# Minibinder variants against a gammaproteobacterial CBS domain-containing protein

The target was a CBS domain-containing protein from Gammaproteobacteria.

Target sequence: MSYTDTLNRLCAKDIMHGNLLTVYEGWTIHRLAEFFIRRQISAAPVIASDHELVGVVSVSDVCHFNAMDDEGRGDALRNLYRDSCGQEISENDLRAWVKAADRNCTVHQIMVPEVITVDHAAPLEQVVATLIKHHIHRVFVTESGKINGVITAMDALTALHTHLKKSPANEGPVPA

Starting binder: SQAEFERQVRTVITNARALYARAKADKGARREVMRKVMMIKFFADRRVEEGYGGSPLLQELRALVAEILAFLDS

The predicted pose of the binder on its target:
Amino acid sequence: MSYTDTLNRLCAKDIMHGNLLTVYEGWTIHRLAEFFIRRQISAAPVIASDHELVGVVSVSDVCHFNAMDDEGRGDALRNLYRDSCGQEISENDLRAWVKAADRNCTVHQIMVPEVITVDHAAPLEQVVATLIKHHIHRVFVTESGKINGVITAMDALTALHTHLKKSPANEGPVPA
Amino acid sequence: SQAEFERQVRTVITNARALYARAKADKGARREVMRKVMMIKFFADRRVEEGYGGSPLLQELRALVAEILAFLDS
């Protein structure tokens, strides 16, 4: 069997990581950051209370939220406060909000609400094309509309490397 | 002042009840309602820090916020 035939038989389910950790859209950003640190992950699918997949969130999203300057945060807050509470926010309350914003804002507010996915039967070529087309480092894998796993760009590269080395029938050193 | 405080809280209660009704009627609005109710929660929490925690009016608002957030989590 040629290595071209072997590569054509690989699909998303063969290379994906299962048992995904998910996060709830109602979590505070503070809780999300603690979760990323404790579980040593950099991104997670976001679910609603009914377990529907509603987005994806990453350490980069938390970093962008934390890097937002006080002026930008303040303008958006003033508008939301006026709309919600029917009055202008005081300067003391504005400072208090900004100081503790990670405990007042939720995952929903910083997540990417569109999730790029591939089907579990999608061939490796389609997985790679999807990663390249969307300029993303990971893609989620679905079966019957439900999330099953994730494939990183490194996972795709590892699969390609492993199968390309096997196709010439050459033995290489295998690290211990 | 006490009168200004009570006027503000009544306005916020009126807004919270409208948001609650909207979230019950339109599932697609629930995320926007959650954003606004979290802001109302912040308003109430700040008034407690200012010493108004004993106000029956503020306690009514805080109970309403808790009810709305529980509904949105269901």

All structures and binding outcomes were computed, and none was tested by experiment.

## 1. R35K

Arg35, in binder helix 2, lay against target Gln109. Its replacement with lysine scored level with the starting design, which remained the incumbent. Lys35 touched target Leu80 instead, and binder Phe42 gained contact with target Tyr81. Another long, positive side chain apparently served equally well.

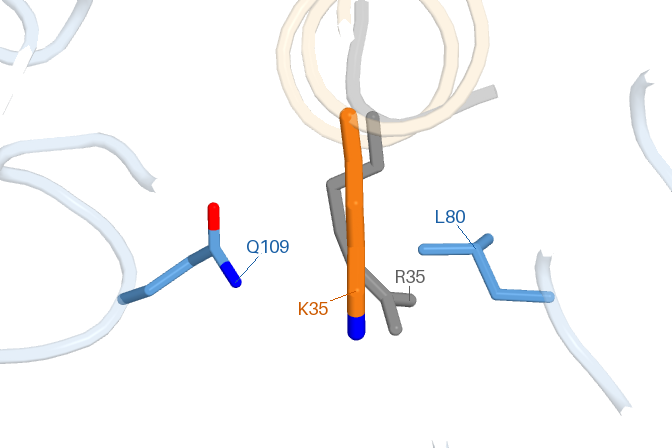
R35K beside target Leu80 and Gln109, with the old side chain gray, the new one orange and target residues blue. Here and below, any dashes link polar atoms that lie close in one sampled model; the text counts only contacts that most of the models share.

## 2. V12T and M34R

Val12, in binder helix 1, rested on target Cys85, while Met34 in helix 2 had no persistent partner. The double variant scored above the incumbent and replaced it. Thr12 hydrogen-bonded to the backbone of target Cys85, and Arg34 hydrogen-bonded to target Tyr24 and lay over Gly26. Threonine offers a hydroxyl at roughly valine's size, and arginine combines reach with hydrogen-bond donors. Either new bond could have helped, but their contributions were not separated.

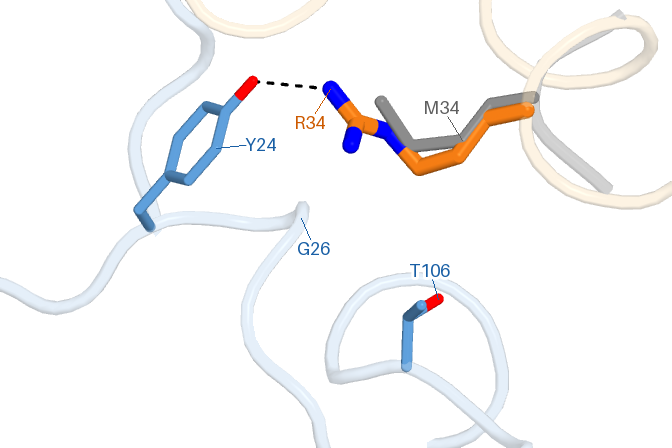
M34R with target Tyr24, Gly26 and Thr106.

## 3. R46N

Binder Arg46, in helix 2, formed a salt bridge with target Asp93 and packed against both that residue and Ala96. Predicted binding was weaker with asparagine, and the change was discarded. Asn46 still touched Asp93 and hydrogen-bonded to it, but no longer reached Ala96. A short, neutral amide was probably a poor substitute for arginine's charge and length.

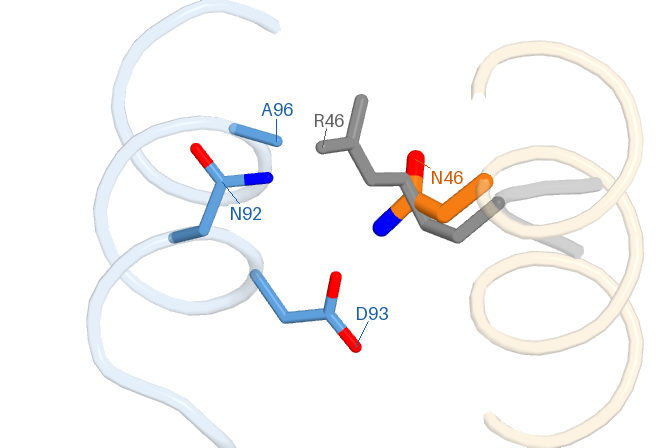
R46N with target Asn92, Asp93 and Ala96.

## 4. R35A and D73E

In the incumbent, Arg35 only grazed target Leu80 and Gln109, while Asp73 in helix 3 leaned on target Tyr24 and hydrogen-bonded to it. Together the changes were predicted to be damaging, and neither was kept. Ala35 retained just a marginal contact with Leu80. Glu73 stayed against Tyr24, but the hydrogen bond now involved backbone. The longer acid may have fitted less well, although shortening residue 35 could also have been responsible.

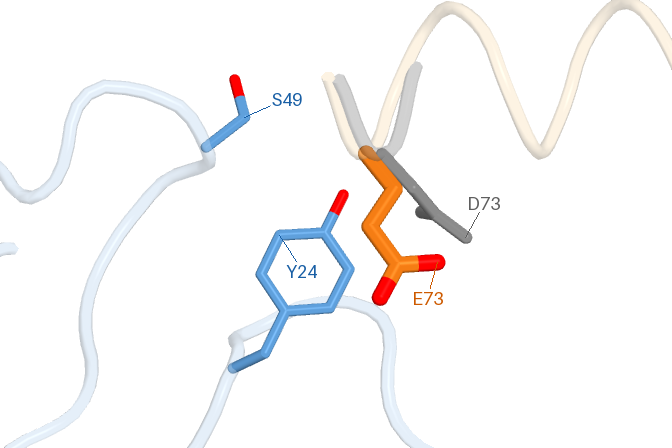
D73E with target Tyr24 and Ser49.

## 5. N15S

Asn15, in binder helix 1, hydrogen-bonded to the backbone of target Ser84. Serine was predicted to be tolerated, with no gain to displace the incumbent. Ser15 made the same backbone bond, suggesting that either small polar side chain could fill this role.

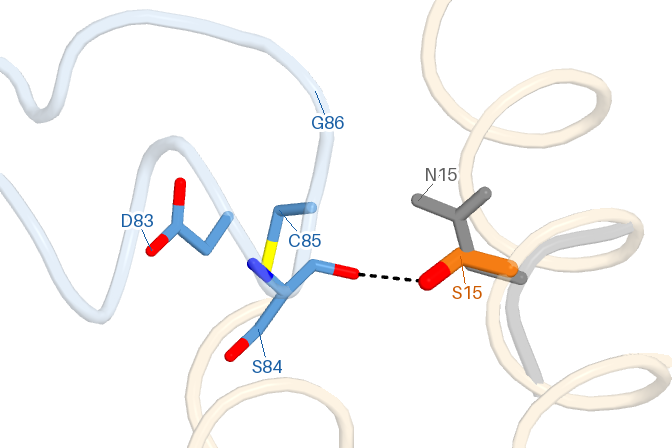
N15S with target Asp83, Ser84, Cys85 and Gly86.

## 6. D73S and S74R

Binder Asp73 was hydrogen-bonded to target Tyr24, and the terminal Ser74 shared a backbone hydrogen bond with target Ser49. This variant scored below the incumbent and was dropped. Ser73 touched Tyr24 without bonding to it, whereas Arg74 preserved the Ser49 bond. A new salt bridge between binder Arg34 and target Glu25 did not rescue the pair. Loss of the Tyr24 bond was a plausible cause, though a cost from Arg74 could not be excluded.

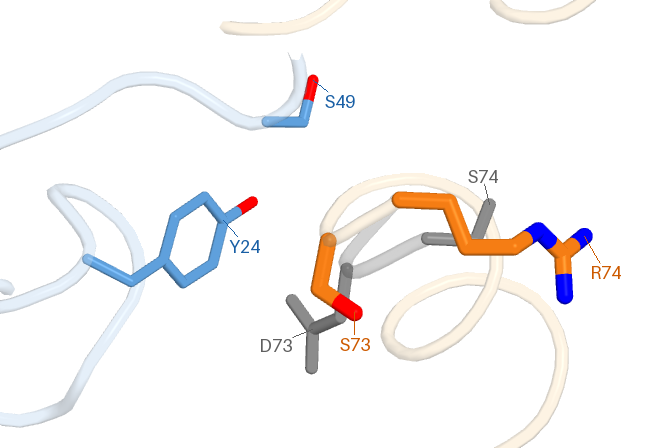
D73S and S74R with target Tyr24 and Ser49.

## 7. I40Q

Ile40, in binder helix 2, sat against target Ser84. Glutamine left predicted binding essentially unchanged, so isoleucine stayed. Gln40 maintained the contact and added a hydrogen bond to the Ser84 backbone. That bond may only have repaid the cost of removing water from a polar amide.

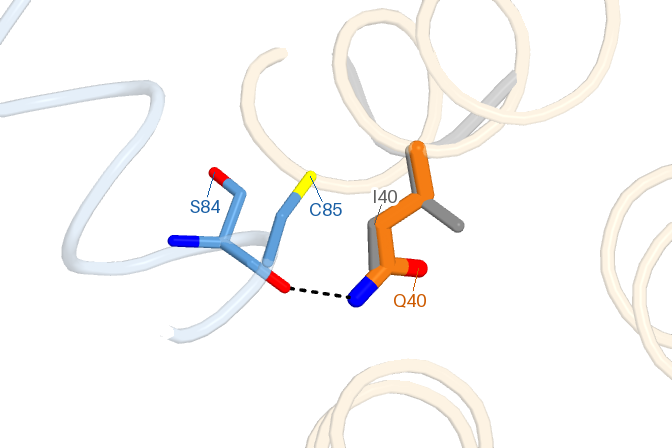
I40Q with target Ser84 and Cys85.

## 8. R31E

Arg31, in binder helix 2, made a salt bridge with target Glu25 and a hydrogen bond to His108, packing against both. With the charge reversed, predicted binding was stronger, and the variant became the incumbent. Glu31 still touched both residues, but it lost both bonds and brought a negative charge close to Glu25. Binder Lys36 also lost contact with target Ser84. These contacts did not explain the gain. One untested possibility was that glutamate stabilized its own helix by pairing with nearby Lys27, Arg34 or Arg35.

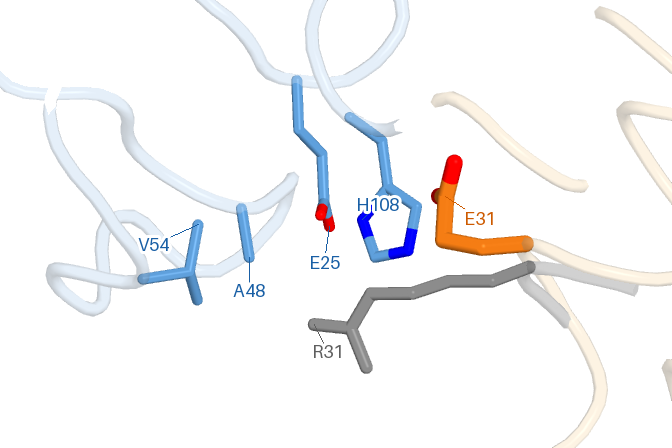
R31E with target Glu25, Ala48, Val54 and His108.

## 9. R35K and D45E

Binder Arg35 now rested on target Leu80 and Gln109, while Asp45, also in helix 2, had no regular target contact. The pair scored about the same as the incumbent and was not adopted. Lys35 kept both partners and Glu45 found none, consistent with two conservative changes that left the interface intact.

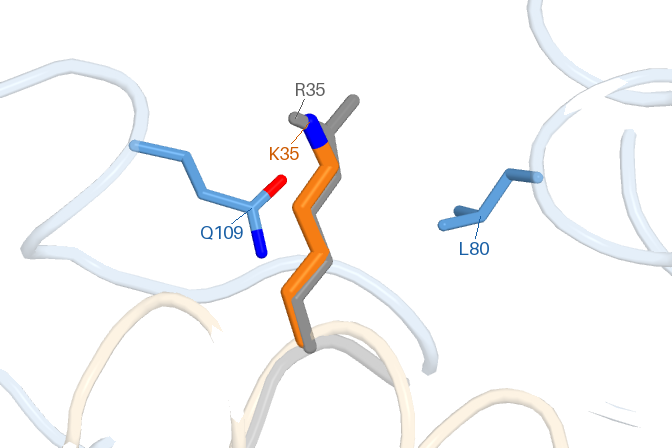
R35K with target Leu80 and Gln109.

## 10. R35K

The lysine change was next made alone, again where binder Arg35 met target Leu80 and Gln109. It was predicted to be tolerated, and the incumbent stood. Lys35 reproduced both contacts, which suggested that they depended on the side chain's long aliphatic stem more than on arginine's guanidinium group.

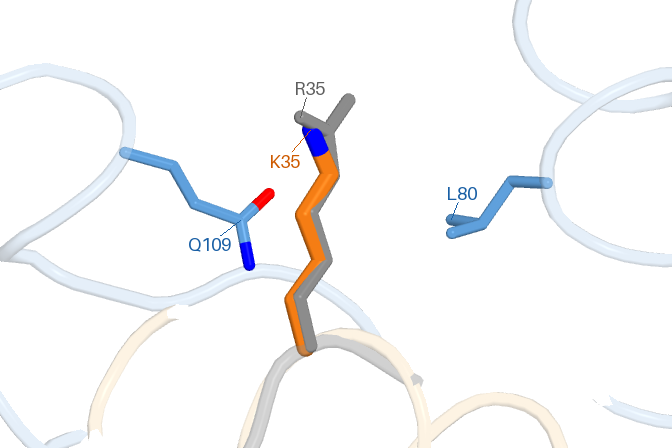
R35K beside target Leu80 and Gln109.

## 11. R35K and E50D

The same change, at the contact with target Leu80 and Gln109, was combined with shortening of binder Glu50, a helix 2 residue near the like-charged target Asp93. No clear difference in predicted binding resulted, and neither change was retained. Lys35 packed as before, while Asp50 had no lasting target contact. Since R35K alone was neutral, any repulsion relieved at position 50 was probably minor.

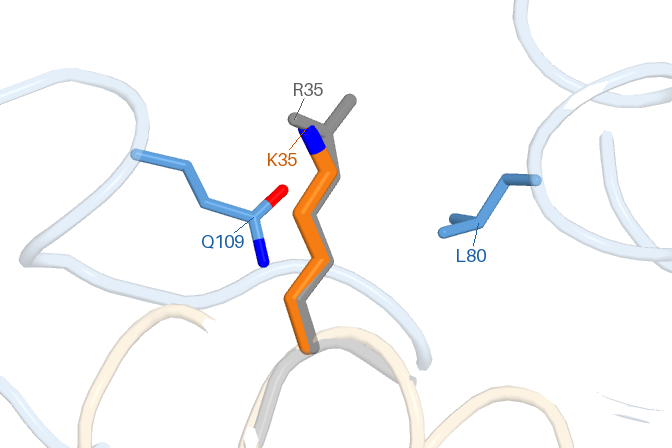
R35K next to target Leu80 and Gln109.

## 12. T12V and N15L

In binder helix 1, Thr12 hydrogen-bonded to target Gln87 and the Cys85 backbone, and Asn15 to the Ser84 backbone. The variant scored far below the incumbent and was rejected. The binder adopted a different pose, with Val12 against target Trp97 and Leu15 against Tyr81. Neither hydrocarbon side chain could form the original bonds, which probably helped hold the helix in register. Valine had been compatible with the starting pose, so leucine, or the loss of both polar groups together, was the likelier cause of the shift.

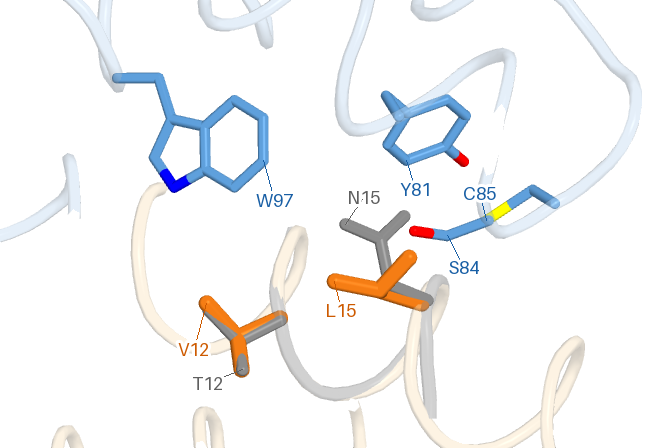
N15L and T12V with target Tyr81, Ser84, Cys85 and Trp97, with the old binder superimposed on the variant's pose.

## 13. I40E and F43L

In binder helix 2, Ile40 contacted target Ser84, and Phe43 lay against Tyr81 and Cys85. Predicted binding was weaker after these changes, so the incumbent was kept. Glu40 had no stable partner, and Leu43 kept Tyr81 but exchanged Cys85 for Asp93. Binder Met39 lost target Ser84 and gained Leu77, Gln8 no longer packed against target Gln87, and Thr12 lost its bond to Cys85. Introducing a charge, removing an aromatic ring, or both may have loosened this whole patch.

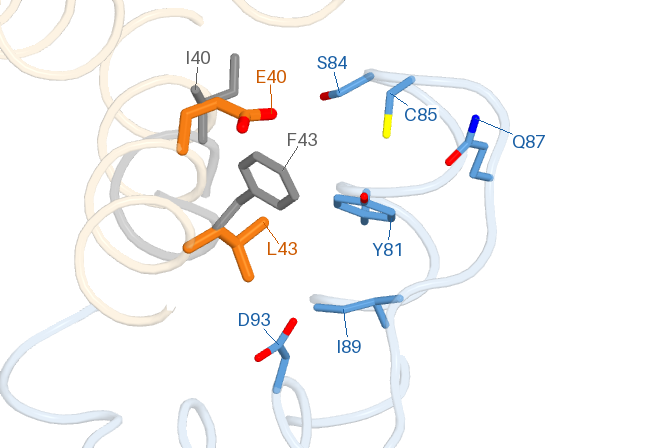
F43L and I40E with target Tyr81, Ser84, Cys85, Gln87, Ile89 and Asp93.

## 14. Q59K

Gln59, in binder helix 3, made no sustained contact with the target. The lysine variant scored on a par with the incumbent and was set aside. Lys59 likewise had no partner, so the added charge was presumably too distant to matter.

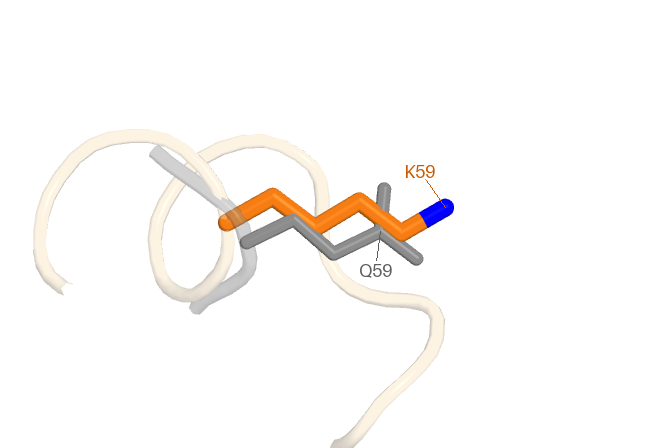
Q59K, with no target residue near enough to be drawn.

## 15. V65I

Binder Val65, also in helix 3, lay away from the interface. Isoleucine was predicted to be tolerated without advantage, and valine remained. Ile65 did not engage the target either, and the binder apparently accommodated the extra carbon.

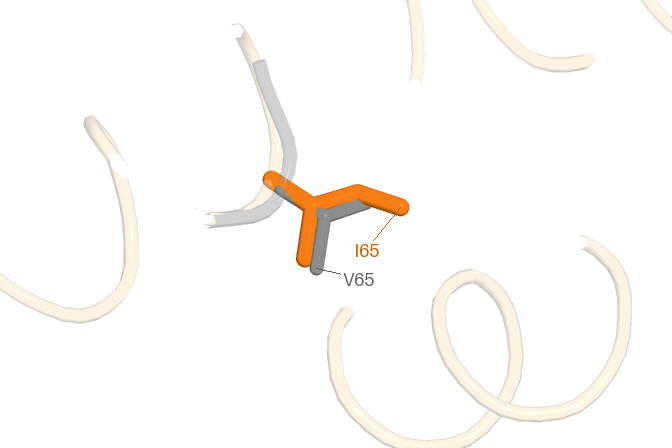
V65I, with no target residue within drawing range.

## 16. K27R and E31S

In binder helix 2, Lys27 formed a salt bridge with target Asp50, and Glu31 touched target Glu25 and His108. The combination was predicted to be damaging and was not carried forward. Arg27 did not sustain the salt bridge despite its positive charge, and Ser31 kept only His108. Either loss might have accounted for the result, and removing the like charge beside Glu25 did not compensate.

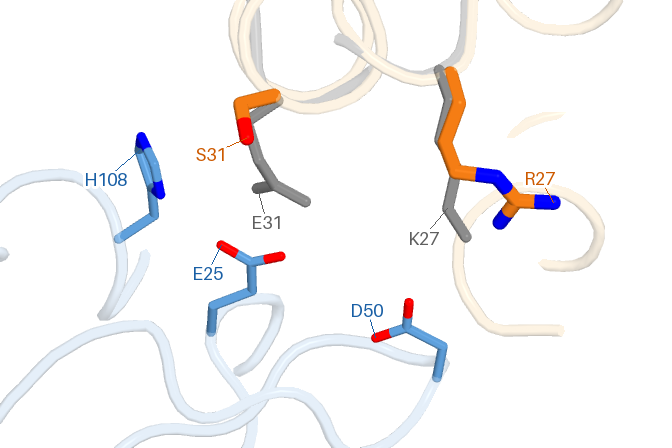
E31S and K27R with target Glu25, Asp50 and His108.

## Final design and preferences of the target

The best design was variant 8, carrying V12T, R31E and M34R. It scored far above the starting binder, and its interface was predicted with confidence.

Final binder: SQAEFERQVRTTITNARALYARAKADKGAREEVRRKVMMIKFFADRRVEEGYGGSPLLQELRALVAEILAFLDS

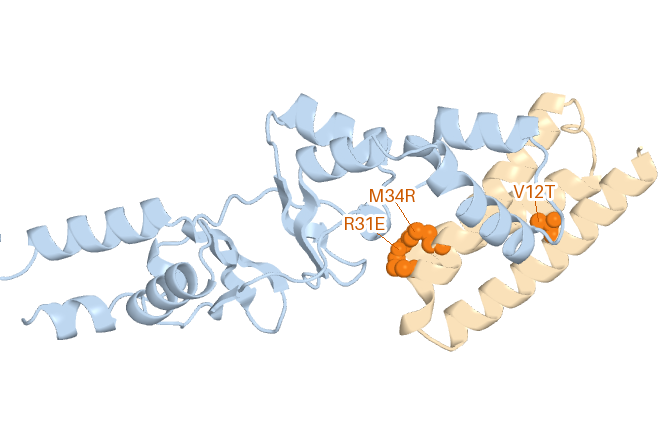
The final complex, with the target pale blue, the binder pale orange and side chains that differ from the start as orange spheres.

The predictions favored small hydrogen-bonding side chains on binder helix 1, facing target residues 84 to 87: threonine at 12 and asparagine or serine at 15, alongside Gln8. Making both 12 and 15 hydrophobic was the most damaging step.

On helix 2, binder Met39, Phe42 and Phe43 formed a nonpolar center over target Leu80, Tyr81, Cys85, Ala96 and Trp97, although none was changed alone. Position 40 accepted isoleucine or glutamine, but glutamate there combined with leucine at 43 was disfavored. Target Asp93 was met by binder Arg46 and Arg47, and the predictions argued against trading the long, positive side chain at 46 for asparagine. Position 35 accepted arginine or lysine.

At the other end of the site, the predictions favored glutamate over arginine at binder position 31, despite nearby target Glu25. Paired changes also supported, less directly, Lys27 opposite target Asp50, and Arg34 and Asp73 bonded to target Tyr24. The changes tried at binder positions 45, 50, 59 and 65 offered no predicted benefit.